User: The target is the recombinase RecA from Pseudomonadota, possibly just one domain of it: MGNLLPTAEPKKTFSKSTALLPHKEDNMPFSEVEKHDLLSQKGIGPTILKRLMEMGLDDVKILAATSPDFILQRGAEITGSTCWRNSPQARNAIETAVNWAKSKV

The starting design is a 90-residue minibinder: QSARERLRRMLKRRFDEYADEAWDEAKEEIRKNPGDPERAIRAIERIKKRLKRFHEAIVRLVGGDTSEFDEDFEMNMEALDDLIRLVRAQ

The predicted pose of the binder on its target:
């Protein structure tokens, strides 16, 4: 199960230097390993991961320190809708993601 | 806001939920079939077909710009394809 992560071998991307591009050398807060570990958590799929990244929460220390209620409210602001914030599925996923991050710090 | 805008937001919430449920289901199919990669792959292909049909139904209801649904659909399909490739490589 642990080696069923999408894009498998995350280290390959950094060894090619092309990975470098381009993030404008913005830091890469979630490594490929972290992304795959998070995606392995129940209830967390690519859409939740994308939402966290859009909110600037793709940093383990930041995510671990952020309350789930704040994340849900910020997501409502970004999407222009309270529908996501009011979703029990979204709340469970965000709580899982925050707890996951706390387990890594 | 307008009834159409409220419908769009409800559809986006449901799409996001459905897509991540499909992801969880795909992971579970792999977990359930540790010695049978072809069975896991066939299950993921069925999940992809269901997600595609769901996306098609949703965009017909949206009634305007569907780009946020289309982008997330493609992202999820690529992620599911990555799972298939991972299973095949084992």
């Amino acid at each position: 199960m642990g080696n069923l992560l999408p894009t498998a071998e995350p280290k390959k991307t950094f060894s090619k230097s092309t990975a470098l591009l381009p993030h404008k050398e913005d830091n890469m807060p979630f490594s490929e390993v972290e992304k795959h570990d998070l995606l392995s958590q129940k209830g967390i799929g690519p859409t939740i991961l994308k939402r966290l990244m859009e909110m600037g929460l793709d940093d383990v220390k930041i995510l671990a320190a952020t309350s789930p209620d704040f994340i849900l409210q910020r997501g409502a602001e970004i999407t222009g809708s309270t529908c996501w914030r009011n979703s029990p599925q979204a709340r469970n996923a965000i709580e899982t993601a925050v707890n996951w991050a706390k387990s890594k710090v | 806001q307008s009834a159409r805008e409220r419908l769009r937001r409800m559809l986006k919430r449901r799409f996001d939920e459905y897509a991540d449920e499909a992801w969880d289901e795909a992971k579970e199919e792999i977990r359930k079939n540790p010695g049978d990669p072809e069975r896991a792959i066939r299950a993921i292909e069925r999940i992809k077909k269901r997600l595609k049909r769901f996306h098609e139904a949703i965009v017909r209801l949206v009634g305007g710009d569907t780009s946020e649904f289309d982008e997330d659909f493609e992202m999820n399909m690529e992620a599911l394809d990555d799972l298939i490739r991972l299973v095949r490589a084992q």

Where does it sit on the target?

Advisor: It covers the target's L39 to R51, where a loop leads into a helix beginning at P46 and T47, and a neighbouring patch around C83 and Q89. Binder helix 1 spans both areas, while helix 3 meets the target's P46, T47 and K50. All structures and binding effects here are computed, not measured.

User: What does W23Y do in binder helix 1?

Advisor: W23 lies against the target's L39, G45 and P46 and hydrogen-bonds to the L39 backbone. With tyrosine, predicted affinity rises, and this mutant becomes the running best.

Y23 keeps the packing without the hydrogen bond. Binder D24 gains a salt bridge to target K42 and binder K27 reaches target S40, while binder R9 and R13 lose contacts. The smaller ring may let this part of the helix settle closer to the loop.

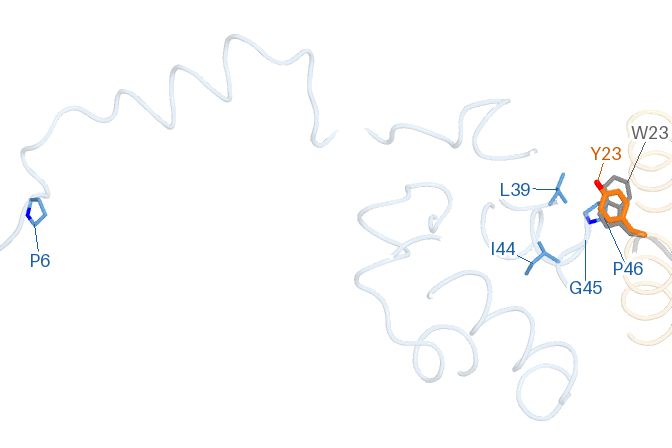
W23Y, with the old side chain in gray, the new one in orange and target residues, including L39, G45 and P46, in blue. Only one of the repeated predictions is pictured each time, with dashes for its possible hydrogen bonds; a bond that most other predictions lack is treated as absent in the text.

User: How about E17R/Y23F?

Advisor: E17, in helix 1, hydrogen-bonds to the target's S87 and, through its backbone, Q89; Y23 covers the patch around target P46. The mutant is predicted to bind far more weakly.

F23 retains the packing, and R17 bonds to Q89 but loses S87. The charge reversal, the missing hydroxyl or both could be responsible.

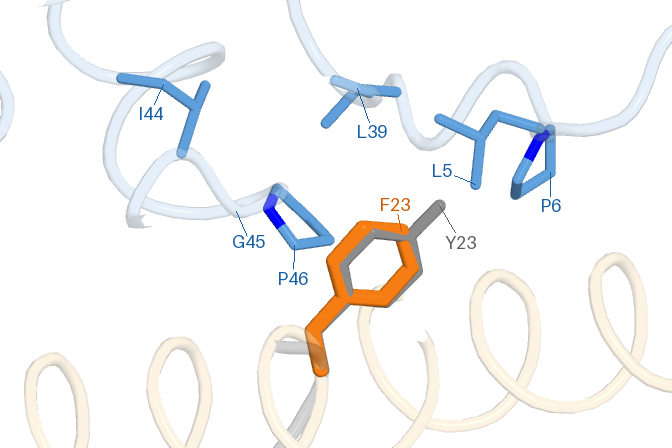
Y23F beside the target's L39, G45 and P46.

User: What happens with E17S/D20Q?

Advisor: E17 holds the target's S87 and Q89. One turn along, D20 rests against target G45 and hydrogen-bonds to the T47 side chain and the backbone of T47 and I48. Predicted affinity falls sharply.

The mutant cannot be placed reliably, so its contacts are unknown. Aspartate suits the exposed backbone NH groups at the start of a helix, and a longer, neutral glutamine may cap the target's helix poorly, though E17S could contribute too.

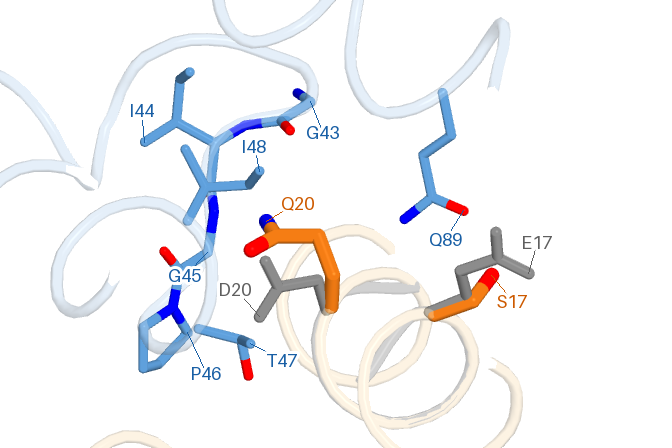
E17S/D20Q overlaid on the earlier pose, near the target's G45, T47, I48 and Q89.

User: And D16F on its own?

Advisor: D16, in helix 1, touches the target's T47 and forms a salt bridge with its R51. This mutant comes out far behind in the prediction.

F16 reaches the target's T47, I48, W84 and A90, but the salt bridge is gone, and binder D20 trades its hydrogen bonds to T47 for others. The added packing apparently cannot make up for the disturbed polar network.

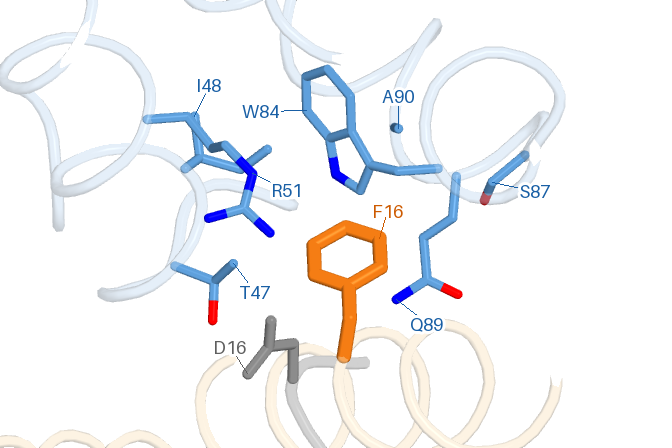
D16F among the target's T47, I48, R51, W84 and A90.

User: What about K12L/R13Q?

Advisor: Both are in helix 1, where K12 has no lasting target contact and R13 touches the target's C83. The pair is expected to help, and joins W23Y in the running best.

Q13 lies against both C83 and W84 of the target, while L12 still has no steady partner. Binder D16 and M75 gain contacts with target T47. Removing positive charge near target R51 may ease repulsion, or glutamine may simply fit better; neither mutation is tested alone.

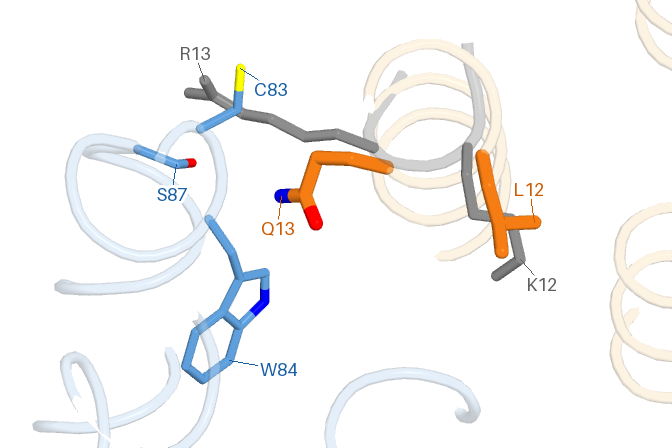
K12L/R13Q with the target's C83, W84 and S87.

User: How does M75F/D82A fare in helix 3?

Advisor: M75 nestles against the target's P46, T47 and K50, whereas D82 has no regular partner there. The mutant is expected to be a much weaker binder.

F75 keeps only P46. A rigid ring probably follows this surface less well than flexible methionine, although D82A may have its own cost.

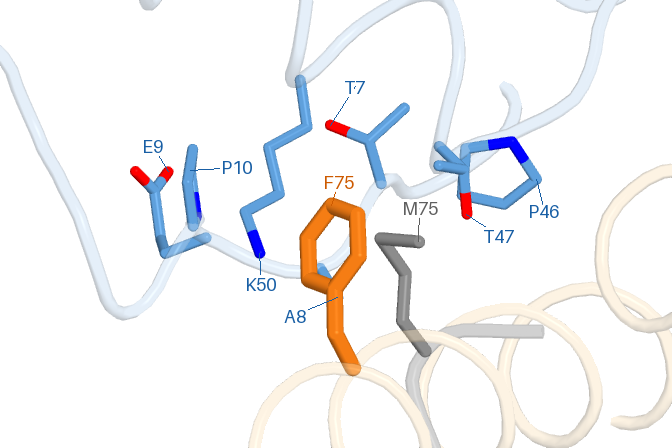
M75F near the target's P46, T47 and K50.

User: What does M10S/Y23W give?

Advisor: M10, in helix 1, only grazes the target's C83, and Y23 rests on its L39, G45 and P46. Predicted affinity falls.

W23 recovers the hydrogen bond to the L39 backbone, but binder A79 loses touch with P46, and S10 remains marginal. This agrees with the earlier preference for tyrosine, with the caveat that serine could also destabilize the helix.

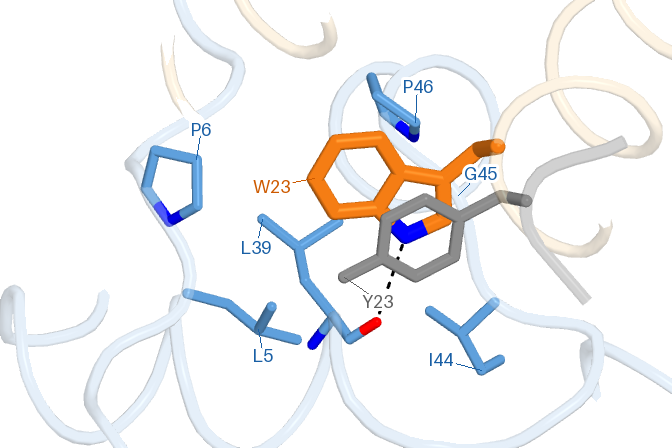
Y23W against the target's L39, G45 and P46.

User: And Q1M/A79I?

Advisor: Q1, at the binder's tip, brushes the target's G80, while A79 in helix 3 sits against its P46. Together the mutations are expected to hurt badly.

M1 now rests on G80 and I79 still meets P46, but the binder shifts position. Branched isoleucine may be too bulky for the space alanine fills.

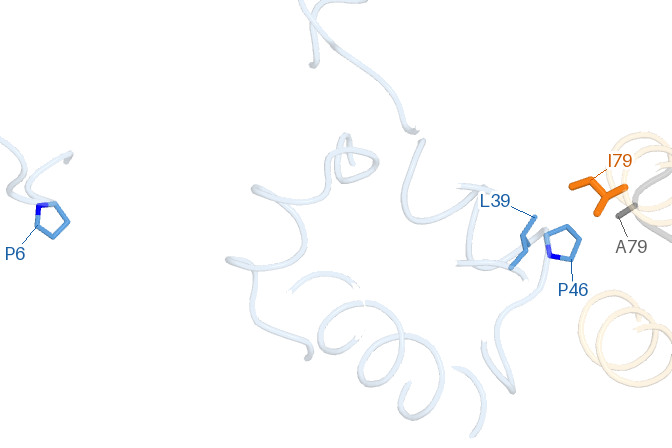
A79I beside the target's P6, L39 and P46.

User: What is the effect of E78M/D82Y?

Advisor: Neither E78 nor D82, both in helix 3, makes sustained contact with the target. The mutant is predicted to bind much more weakly.

No dependable binding arrangement emerges, and the old contacts do not explain why. Losing two acidic residues might reduce general attraction to a site carrying lysines and arginine, but that is speculation.

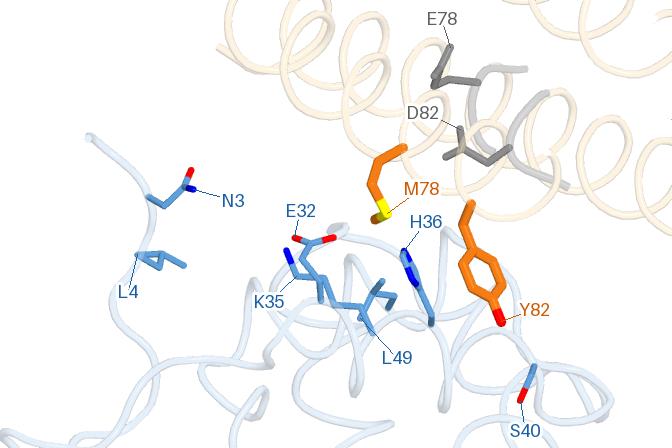
E78M/D82Y with target residues including K35, H36 and S40.

User: How about K27W/A79I?

Advisor: K27, in helix 1, hydrogen-bonds to the target backbone at L39, Q41 and I44, and A79 touches target P46. Predicted affinity drops steeply.

The mutant's placement is too uncertain to read contacts from. Lysine's ammonium group can serve a cluster of backbone carbonyls in a way tryptophan cannot. However, A79I also appears in an earlier mutant with a large predicted loss, so either mutation may be to blame.

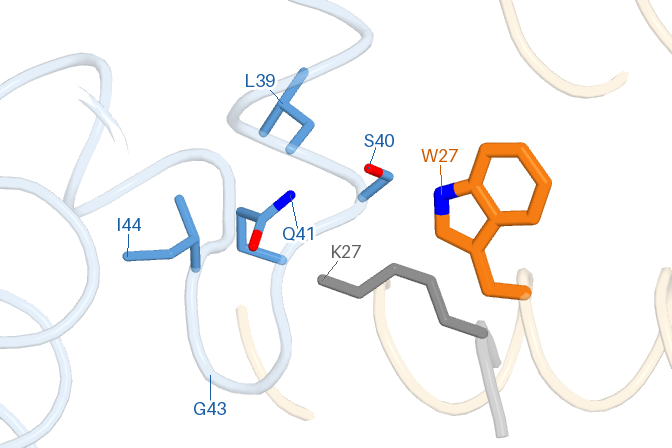
K27W by the target's L39, Q41 and I44.

User: What does D16L do?

Advisor: In the running best, D16 pairs with the target's R51, touches its T47 and bonds to T47 through the backbone. Leucine comes out far behind in the prediction.

L16 retains only the packing on T47, and binder M75 loses that residue. Both leucine and phenylalanine remove the salt bridge, which suggests that the charge matters more here than hydrophobic surface.

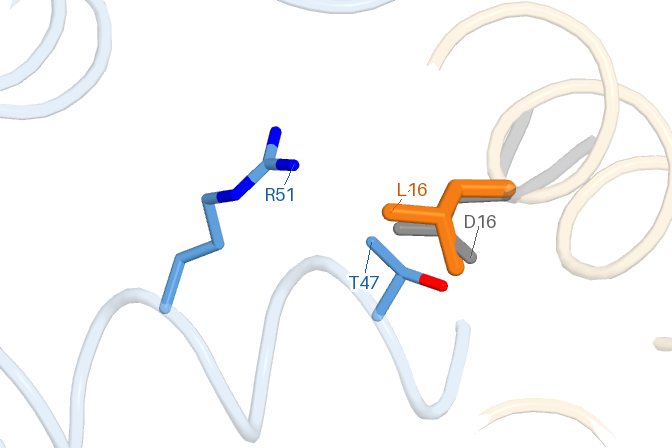
D16L next to the target's T47 and R51.

User: And D24E/M75E?

Advisor: D24, in helix 1, forms a salt bridge with the target's K42 and bonds to its G43 backbone; M75 spans target P46, T47 and K50. A far weaker binder is expected.

E24 keeps the G43 bond but merely touches K42. E75 forms a salt bridge with K50 while giving up P46 and T47. Lost packing and an overlong side chain at the loop may both contribute.

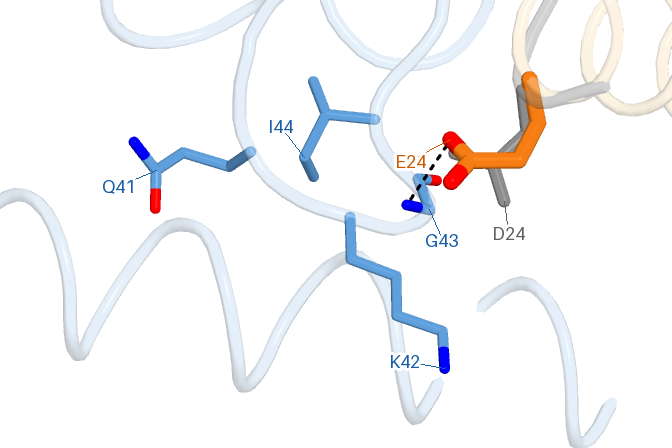
D24E at the target loop from Q41 to I44.

User: What happens with D24N/D72S?

Advisor: D24 engages the target's K42 and G43, and D72, in helix 3, forms a salt bridge with its K50. Predicted affinity is about unchanged, so the running best stays.

Both salt bridges disappear, and S72 only skims target T47. N24, though, lies against G43 and bonds to the backbone of both G43 and I44. A gain at one position may offset a loss at the other.

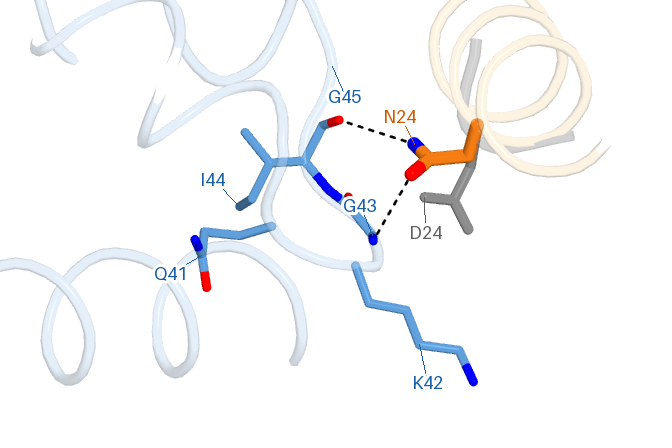
D24N with the target's K42, G43 and I44.

User: What about E21D/D24N?

Advisor: E21, in helix 1, leans on the target's Q89, and D24 again starts with K42 and G43. This mutant is predicted to bind more tightly and becomes the running best.

D21 hydrogen-bonds to Q89, N24 bonds to the target backbone at G43 and I44, and binder N76 gains a bond to target T47 as binder D16 loses one. Asparagine can both donate and accept hydrogen bonds, which probably suits the exposed loop backbone, but the credit cannot be divided between the mutations.

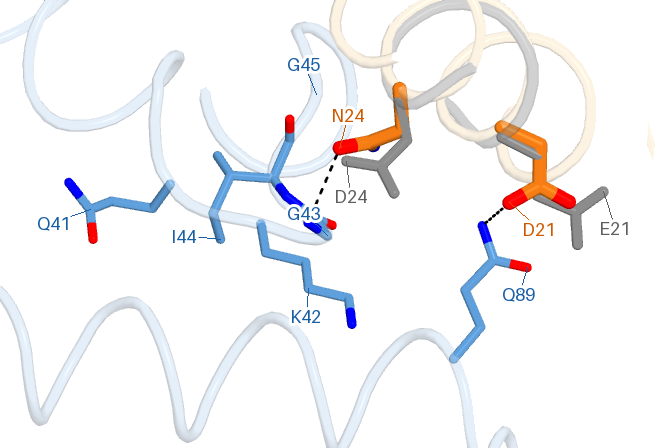
E21D/D24N with the target's G43, I44 and Q89.

User: How does Q1M/I58V compare?

Advisor: Q1 hardly reaches the target's G80, and I58, in helix 2, has no consistent target contact. The mutant comes out level in the prediction and is not carried forward.

M1 and V58 stay just as peripheral, which probably explains the result, although binder M75 picks up a contact with target P10.

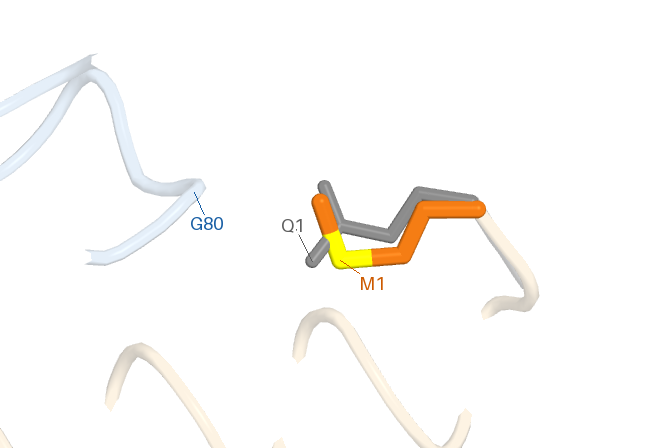
Q1M near the target's G80.

User: And M75E alone?

Advisor: M75 still lies across the target's P46, T47 and K50. The mutation is expected to hurt.

E75 makes a salt bridge with K50 but leaves P46 and T47. With the change isolated, methionine's nonpolar packing appears to be worth more than another charge pair, perhaps because binder D72 already pairs with K50.

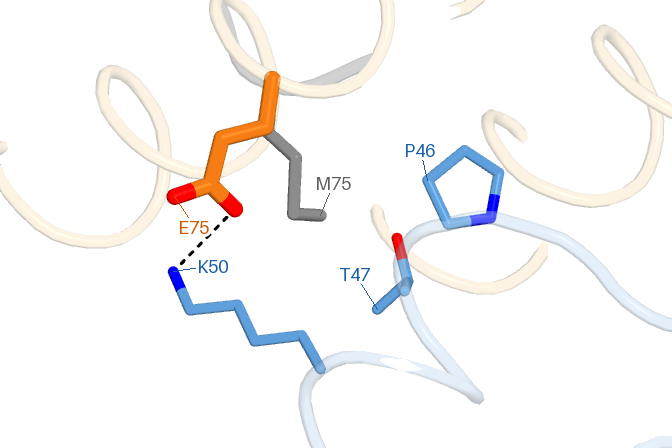
M75E beside the target's P46, T47 and K50.

User: What does N24D/M75E give?

Advisor: N24 bonds to the target backbone at G43 and I44, and M75 has the packing just described. The pair is predicted to bind more weakly.

D24 regains the salt bridge to target K42 and loses I44, while E75 again holds only K50. The predicted loss resembles that of M75E alone, so restoring the salt bridge seems to offer no rescue.

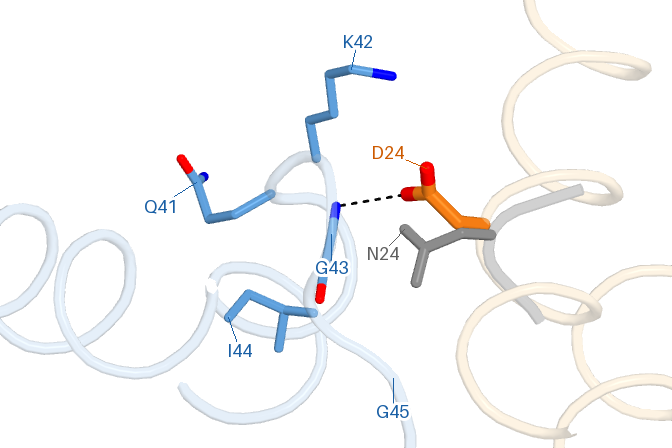
N24D by the target's K42, G43 and I44.

User: How about D16F/E71R?

Advisor: D16 contacts the target's T47 and pairs with its R51; E71, in helix 3, just grazes target K50. Predicted affinity falls.

F16 lies against T47 and R51 with no salt bridge, R71 finds no steady partner, and binder M75 and N76 lose their hold on T47. This fits a need for an acid at position 16, though E71R may also play a part.

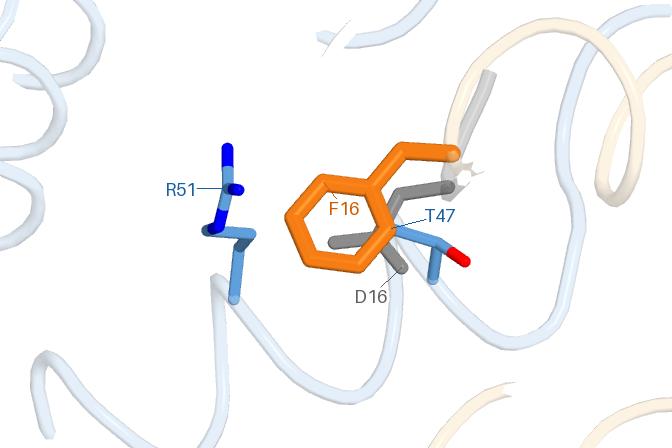
D16F against the target's T47 and R51.

User: What is the effect of R9E/D20L?

Advisor: R9, in helix 1, bonds to the target's T79 backbone, and D20 caps the target helix at T47 and I48. The mutant is expected to be a much weaker binder.

It has no trustworthy modelled position. Leucine's side chain cannot accept hydrogen bonds, so losing the cap is a plausible cause, but D20 is never changed alone.

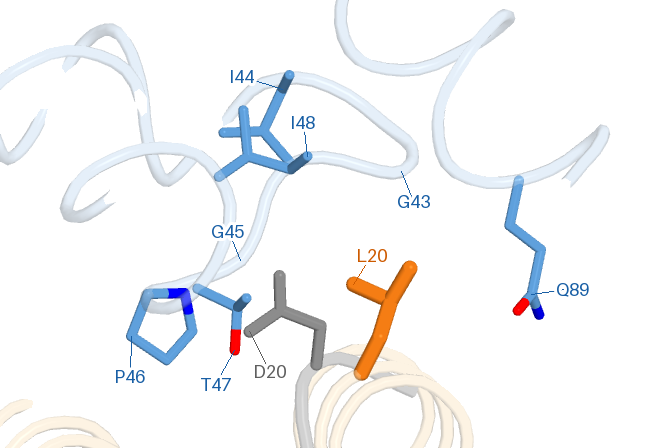
D20L near the target's G45, P46, T47 and I48.

User: Which design is best overall?

Advisor: The one carrying K12L/R13Q/E21D/W23Y/D24N, which has a confidently modelled interface and is predicted to bind far more tightly than the start: QSARERLRRMLLQRFDEYADDAYNEAKEEIRKNPGDPERAIRAIERIKKRLKRFHEAIVRLVGGDTSEFDEDFEMNMEALDDLIRLVRAQ

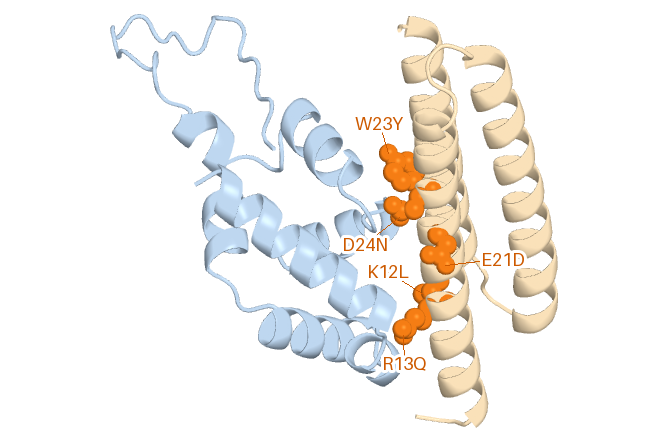
The final complex, with the target in pale blue, the binder in pale orange and the side chains changed from the start as orange spheres.

User: So what does this target want from a binder?

Advisor: The predictions favor precise polar contacts along binder helix 1: an acid at 16 for target R51, aspartate at 20 for the backbone of T47 and I48, glutamate at 17 for S87 and Q89, and lysine at 27 for the backbone around Q41. Tyrosine is preferred at 23, over the target's L39, G45 and P46. Binder L12 with Q13, and D21 with N24, are favored as pairs. In helix 3, the predictions favor flexible methionine at 75 and probably small alanine at 79 around target P46, with binder D72 and N76 meeting K50 and T47.

The evidence is clearest at 16, 23 and 75, where single mutations isolate the effect. The predictions argue against replacing the polar anchors with hydrophobic residues, crowding target P46, or trading methionine's packing for a salt bridge. They also advise care with the acids at binder 78 and 82, even though these make no steady contact.